The target is an MPN domain-containing protein from Chloroflexota.

Target sequence: MKRIRQSHIEEMIDHAKEHDPNECCGILAGTGEDITHLYRVKNSTPSPFRYVMDPKEQLEVMKNAEEKGLELICFYHSHPHTPAFPSDTDIRMAVESGWVDFGYALVSLEEKGKPTVNFFMIDSEGAVIPEDYAVV

Starting binder sequence: ITLEELQKMYATYKKNFSAWLADQGPGGKLPPDQAKHAEEWGQTLIDEAAKNPEMAEVKAKVEAFKAMALQ

Co-folded model of the target and the binder:
């Protein structure tokens, strides 16, 4: 079960609100199932309906995590207008990029006064598996 | 970064710009803003791959795809 700090939950929500009505994205890192670091990543194609991580920032995050002995645990992104669940586009990109058997956190602002955060794993066949998480 | 991670970034690059090219139809070219993005993204991956001889095959794949996409 993934463990994430309340402050990182709040930061993902804040990040999503700052970019509303466009999607935001980022990377959660740590060790094993313990998420200890959050990295915001620029969405290089601002849109309410999809995101593309800026490749320079993604590489910088990956290098920073490696220097600190951290693993990438999860990608996150926001849905300004839809539920906190991977879209068909999200699933296709996960499978085709090879970021499968890997964590995905979705932040929904569909209800602006009640943001929601859900965690999933997407497997190599494109199955979406809800994952429980603990706030620490 | 690892070879596997760079391969995944290449797969994302290829998929994104292949989709843009498909939307242009046969013989079509990337729109100017997407051509600039493809150039910059591709060069970022090439530069990263060049740091490690183990990544030479991925570097060559990115170079070939970038050249094809920007024709």

Every structure and every effect on binding described here comes from computation, not from an experiment.

What does I1L do at the binder's N-terminus?

Result: Computed binding goes down sharply. The binder's Ile1 lies against Leu59 and Met62 on a target helix, whereas the leucine variant cannot be placed reliably on the target. The two side chains are the same size but branch at different carbons, so shape may matter here as well as hydrophobicity.

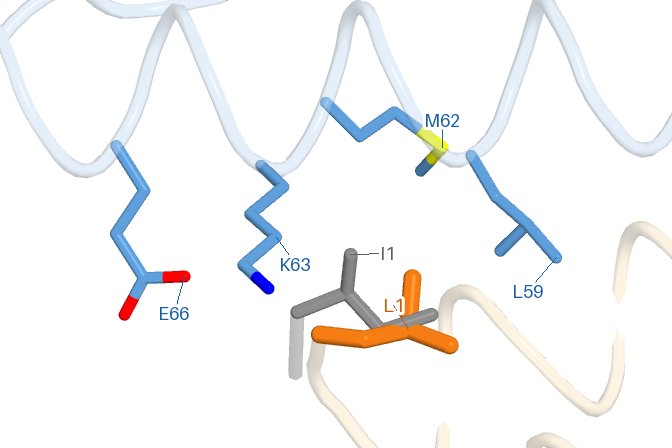
I1L near target Leu59, Met62, Lys63 and Glu66, with the old side chain in gray, the new one in orange and target residues in blue. Only one of the repeated predictions is pictured each time, with dashes for its possible hydrogen bonds; the text goes by what most predictions agree on, which may be fewer bonds.

How does an aromatic ring, I1F, fare at the same position?

Result: This variant also ranks far lower than the start. Its placement is again uncertain, so there are no new contacts to interpret. A flat ring may fit target Leu59 and Met62 less well than a compact, branched side chain. Ile1 stays.

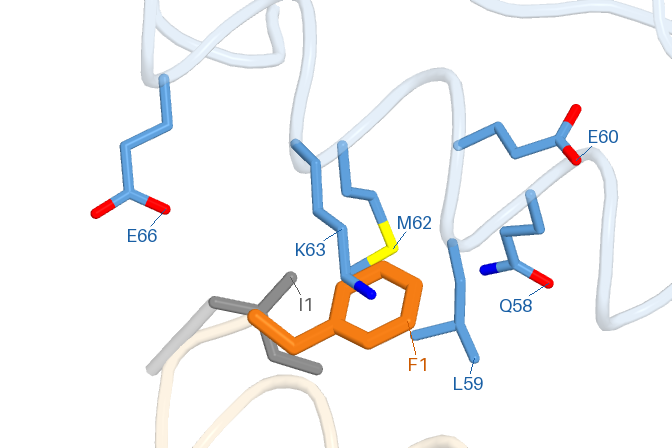
I1F, laid onto the earlier design's pose, near target Gln58, Leu59, Met62 and Lys63.

What happens with A19E/W41N, which changes both the binder's first and second helices?

Result: The pair is expected to help, and it becomes the best design so far. Ala19 has no consistent partner, but Glu19 forms a salt bridge with target Arg92. Trp41 rests on target Val52 and Pro55; the smaller Asn41 keeps Pro55 and hydrogen-bonds to target Ser44. The binder's Thr12, Asn16 and Trp20 also gain contact with target Met93, Val52 and Arg50, respectively. Removing the bulky ring may let the first helix settle closer, though neither substitution can be credited alone.

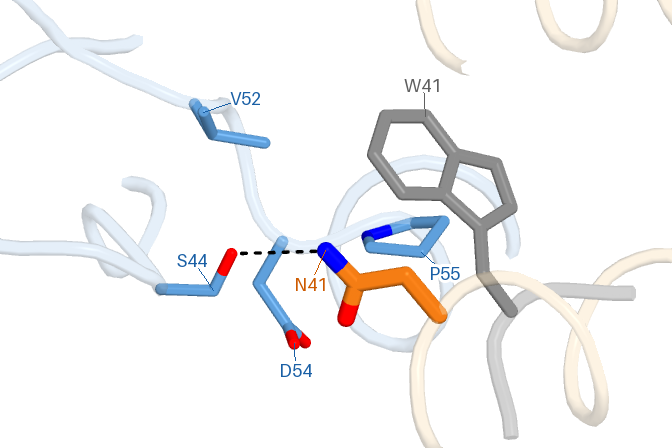
W41N beside target Ser44, Val52, Asp54 and Pro55.

What comes of enlarging a small side chain on the first helix with A11Y?

Result: The ranking is about the same, and Ala11 stays. Tyrosine touches target Ser97 just as alanine does, so the ring finds no new partner. The binder's Trp20 loses contact with target Arg50, without an evident net cost.

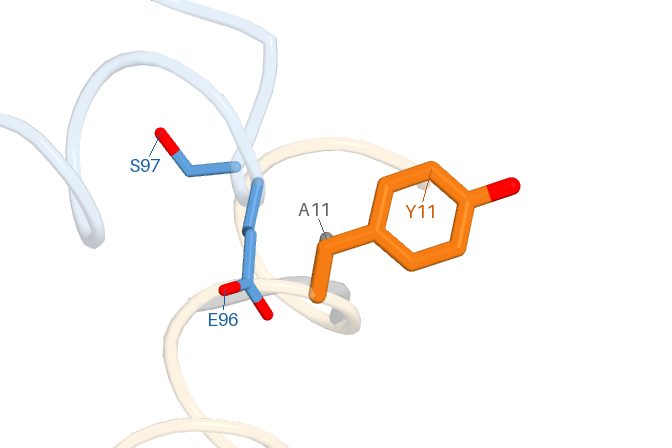
A11Y next to target Glu96 and Ser97.

How does W20M, farther along the first helix, compare?

Result: Computed binding goes up, and Met20 is carried forward. Like tryptophan, methionine lies against the target's loop residues Thr45 and Arg50, and the binder's His37 now hydrogen-bonds to that same threonine. A slimmer, flexible side chain plausibly fills the site while letting the second helix approach.

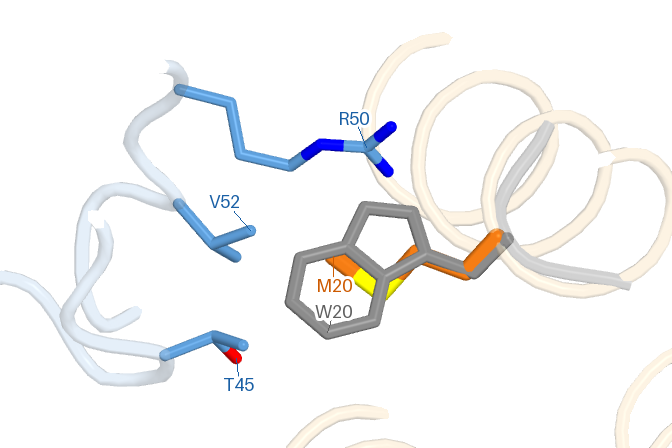
W20M among target Thr45, Arg50 and Val52.

What if K8L replaces a charged side chain on the first helix with a hydrophobic one?

Result: The substitution is computed to be unfavorable. Lys8 runs along target Ser97, Gly98 and Trp99 and donates a hydrogen bond to the Gly98 backbone. Leucine's side chain cannot make that bond and also loses Ser97, which probably explains the drop. Binder Thr12 parts from target Met93 as well. Lys8 is retained.

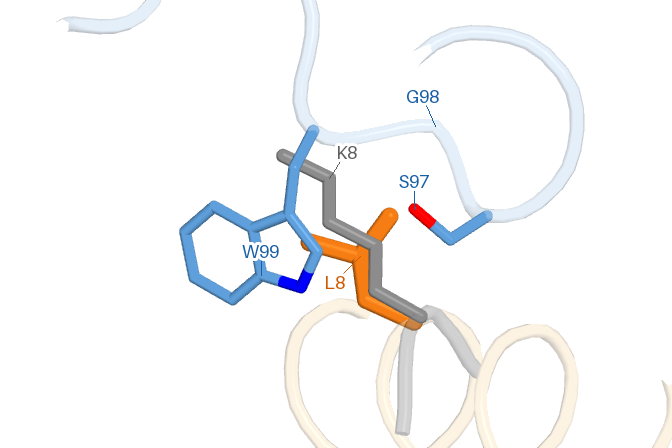
K8L against target Ser97, Gly98 and Trp99.

What does a negative charge next door, Q7E, do?

Result: Computed binding is essentially unchanged, so Gln7 remains. Neither glutamine nor glutamate makes a lasting contact with the target, leaving the charge with no partner across the interface.

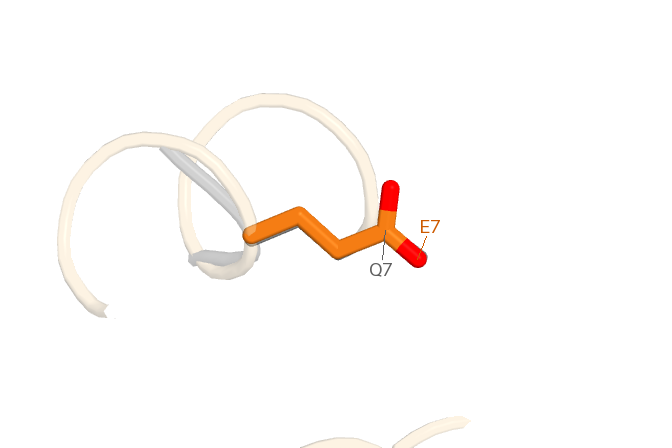
Q7E, with no target residue near enough to be drawn.

And what about a positive charge early in the first helix, L3K?

Result: The variant ranks about level with the best design so far and is not adopted. Neither side chain engages the target. The contact between binder Thr12 and target Met93 disappears here too, which suggests that its loss is not the main problem with K8L.

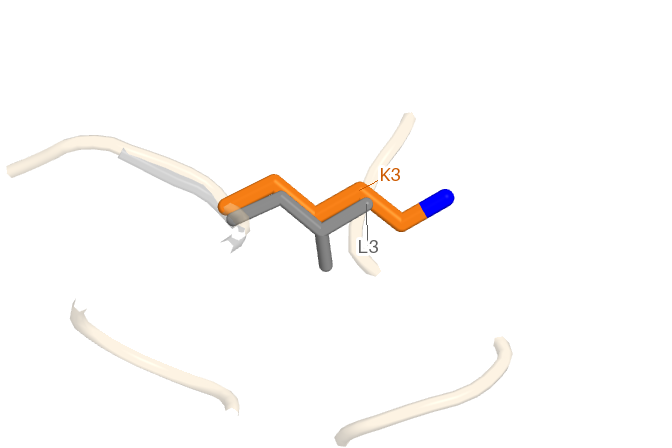
L3K, with no target residue within drawing range.

How does the design respond when A11S adds a hydroxyl group?

Result: It is expected neither to help nor to hurt, and alanine stays. Serine sits on target Ser97 as alanine does, with no new hydrogen bond. Binder Thr12 again slips off target Met93 with little consequence.

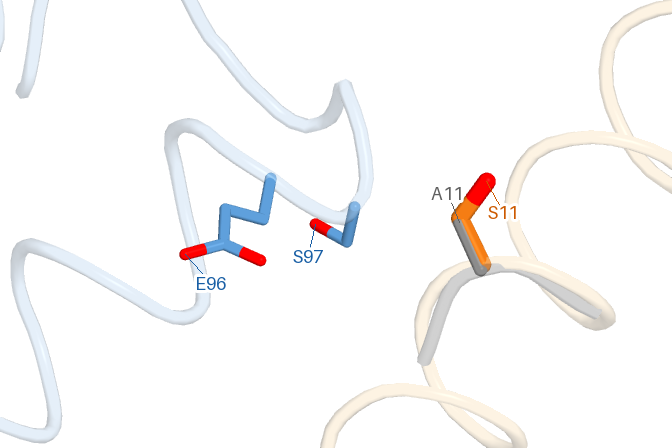
A11S next to target Glu96 and Ser97.

What is the effect of E48L on the second helix?

Result: It is expected to hurt a great deal, so Glu48 stays. Both side chains touch target Leu59, and pairing leucine with leucine might seem attractive. However, the binder's Met9 loses its contacts with target Gln58 and Leu59. The damage may therefore be indirect, with the new side chain disturbing how another residue sits.

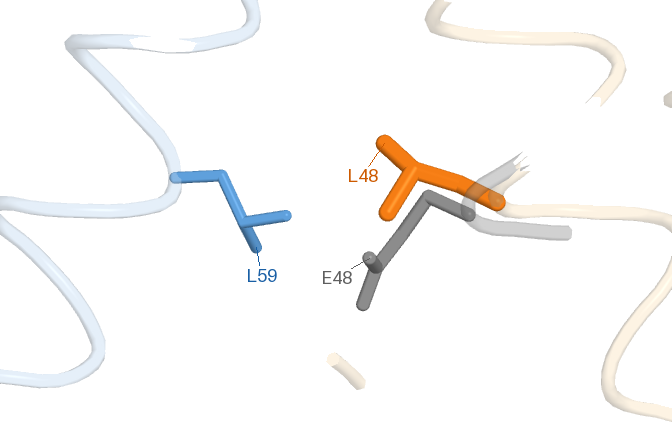
E48L beside target Leu59.

One helical turn back, what does the longer polar side chain of T44Q do?

Result: The variant ranks lower and is set aside. Glutamine keeps threonine's contacts with target Pro55 and Lys56 and adds a hydrogen bond to the Lys56 backbone. The contacts do not explain the decline, a reminder that an extra hydrogen bond need not be a net gain.

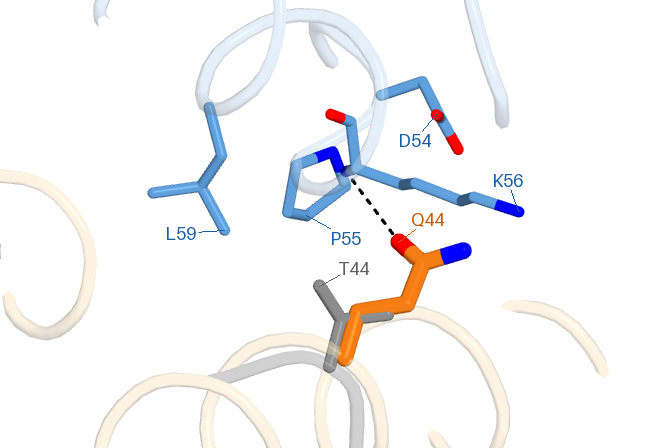
T44Q near target Asp54, Pro55, Lys56 and Leu59.

What happens when M9W puts tryptophan on the first helix?

Result: Computed binding goes down steeply. Met9 nestles against target Pro55, Gln58 and Leu59, while the tryptophan variant has no dependable bound arrangement. A large, rigid ring probably cannot follow the surface that flexible methionine fits. Met9 is kept.

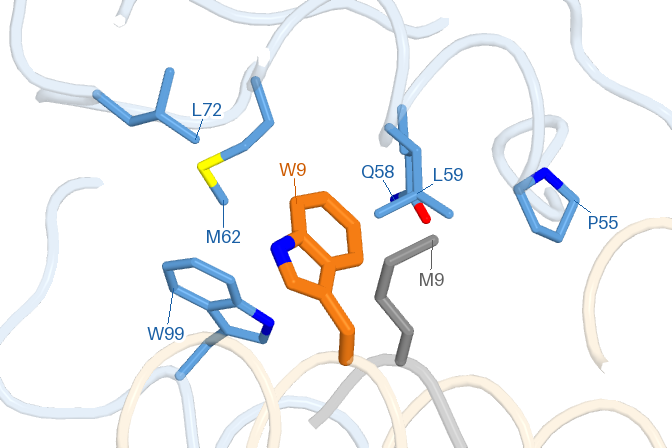
M9W among target Pro55, Gln58, Leu59, Met62, Leu72 and Trp99.

How does Q34L, on the second helix, fare?

Result: It is computed to be roughly neutral, and Gln34 stays. Both side chains only graze target Thr45, so leucine likely has little opportunity to bury its hydrophobic surface.

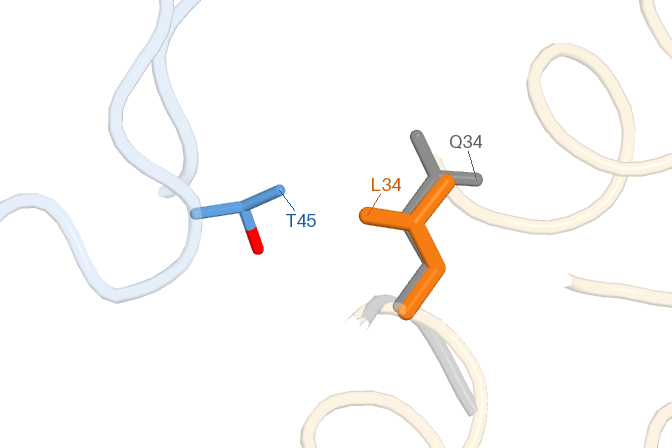
Q34L near target Thr45.

What follows from the combination M20Q/Q34W?

Result: The pair is computed to be strongly unfavorable and is dropped. Met20 rests on target Thr45 and Arg50, but Gln20 merely brushes target Arg50 and Val52. Trp34 finds no stable partner, and binder His37 loses its packing against target Ser44. Since position 34 is peripheral, the loss of methionine's hydrophobic packing is the likelier cause, although this trial does not separate the two.

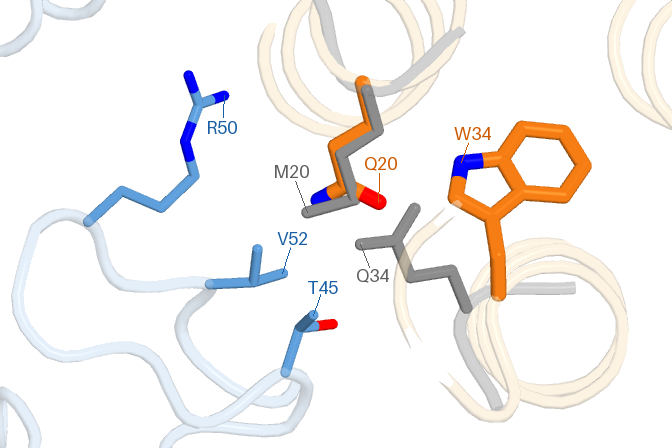
M20Q/Q34W with target Thr45, Arg50 and Val52.

What does exchanging a charge for a ring, K15F, do on the first helix?

Result: The variant ranks higher and becomes the best design so far. Lys15 touches target Met93 and forms a salt bridge with target Glu96, but it also sits near the target's positively charged Arg92. Phe15 spreads across Thr89, Arg92, Met93 and Glu96 on that target helix. Broader packing and relief from repulsion appear to outweigh the lost salt bridge. Even charged residues have carbon stretches on which a ring can lie.

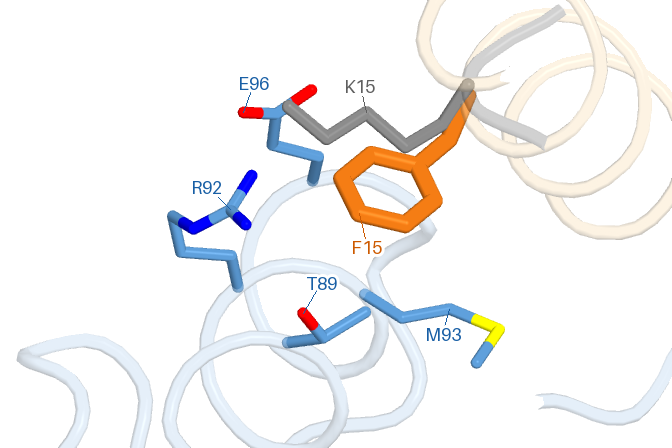
K15F against target Thr89, Arg92, Met93 and Glu96.

With Phe15 in the binder, how does A11L compare?

Result: Computed binding hardly moves, and Ala11 is again retained. Leucine reaches only target Ser97, as alanine, tyrosine and serine do. This position seems tolerant of both size and polarity.

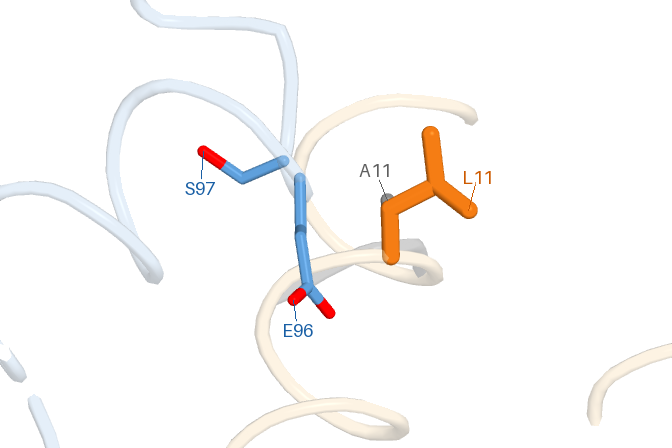
A11L next to target Glu96 and Ser97.

What happens with Q34H/L45F, both on the second helix?

Result: The pair ranks far lower, and neither substitution is kept. Phe45 presses on target Pro55, which Leu45 only skims, while His34 loses glutamine's faint contact with target Arg50. Elsewhere, binder Met20 leaves target Arg50, and binder His37 loses its hydrogen bond to target Thr45. Binder Thr12 regains target Met93, and target Lys63 pairs with binder Glu48 but also lies near the like-charged binder Lys51. Such scattered changes suggest that the binder shifts, perhaps wedged by the ring, though neither substitution is tested alone.

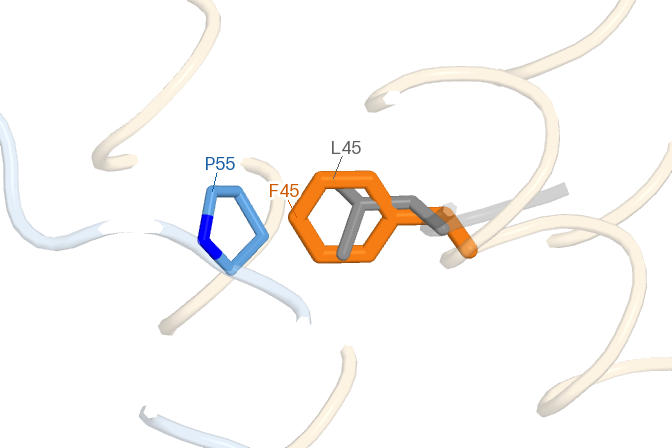
L45F beside target Pro55.

What does the longer, nonpolar side chain of N16M do on the first helix?

Result: The ranking holds about steady, so Asn16 stays. Asparagine touches target Val52, and methionine extends to target Arg50 and Met93 as well. The contacts do not reveal why this wider reach brings no predicted gain.

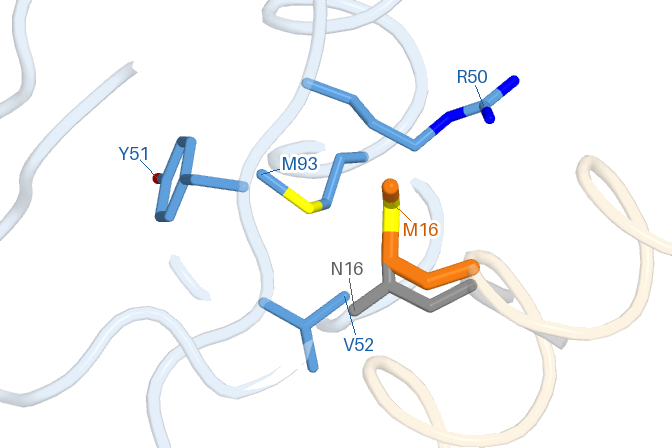
N16M among target Arg50, Tyr51, Val52 and Met93.

How does N41H/T44I fare on the second helix?

Result: Together they leave computed binding about where it is, and they are not carried forward. His41 preserves asparagine's hydrogen bond to target Ser44 and its contact with target Pro55. Ile44, branched like threonine, still meets target Pro55 and Lys56. Binder His37 loses its packing on target Ser44. The replacements seem to do the same jobs as the originals, although opposing effects could cancel.

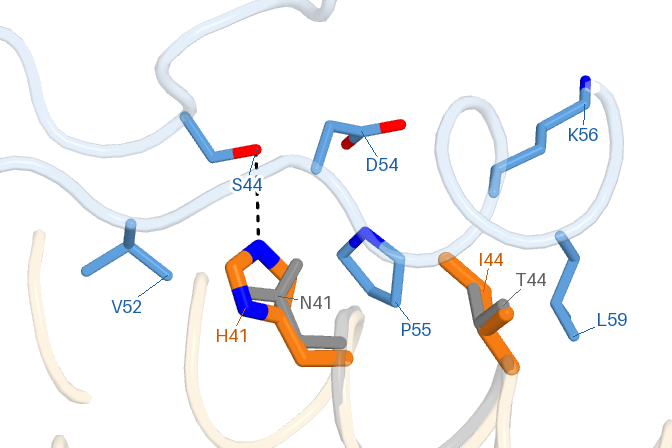
N41H/T44I near target Ser44, Val52, Pro55 and Lys56.

The best design overall carries K15F/A19E/W20M/W41N. It ranks far higher than the start, and its interface is predicted with confidence.

Final binder sequence: ITLEELQKMYATYKFNFSEMLADQGPGGKLPPDQAKHAEENGQTLIDEAAKNPEMAEVKAKVEAFKAMALQ

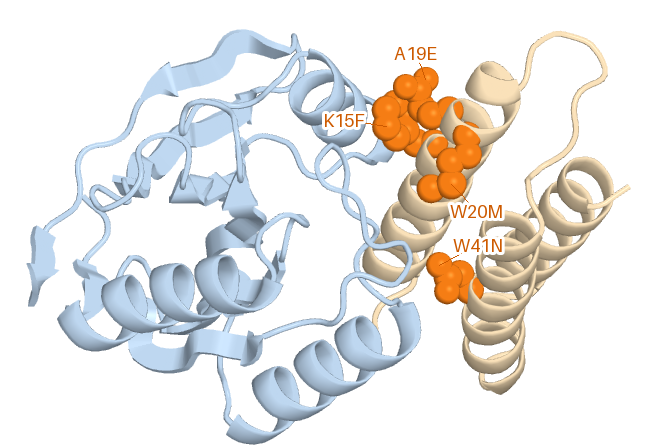
The whole final complex, with the target in pale blue, the binder in pale orange and the side chains that differ from the start as orange spheres.

Against the target helix bearing Pro55, Leu59 and Met62, the predictions favor hydrophobic side chains of particular shapes: the binder's branched Ile1 and flexible Met9. Beside them, they prefer glutamate to leucine at binder position 48 and threonine to glutamine at 44.

Along the target stretch from Thr89 to Trp99, they favor an aromatic ring at binder position 15 and a lysine at 8 that can hydrogen-bond to the target backbone. At the target loop from Ser44 to Val52, they favor slender, hydrophobic methionine at binder position 20, while the binder's His37 hydrogen-bonds to the loop and its Asp23 forms a salt bridge with target Arg50. An acid at binder position 19 facing target Arg92 and a polar side chain at 41 bonding to target Ser44 are favored as a pair.

The predictions argue against leucine or phenylalanine at binder position 1, leucine at 8, tryptophan at 9, and the combinations M20Q/Q34W and Q34H/L45F. The single substitutions tried at binder positions 3, 7, 11, 16 and 34 make little difference. Overall, they favor side chains that fit their own patch without displacing the rest of the interface.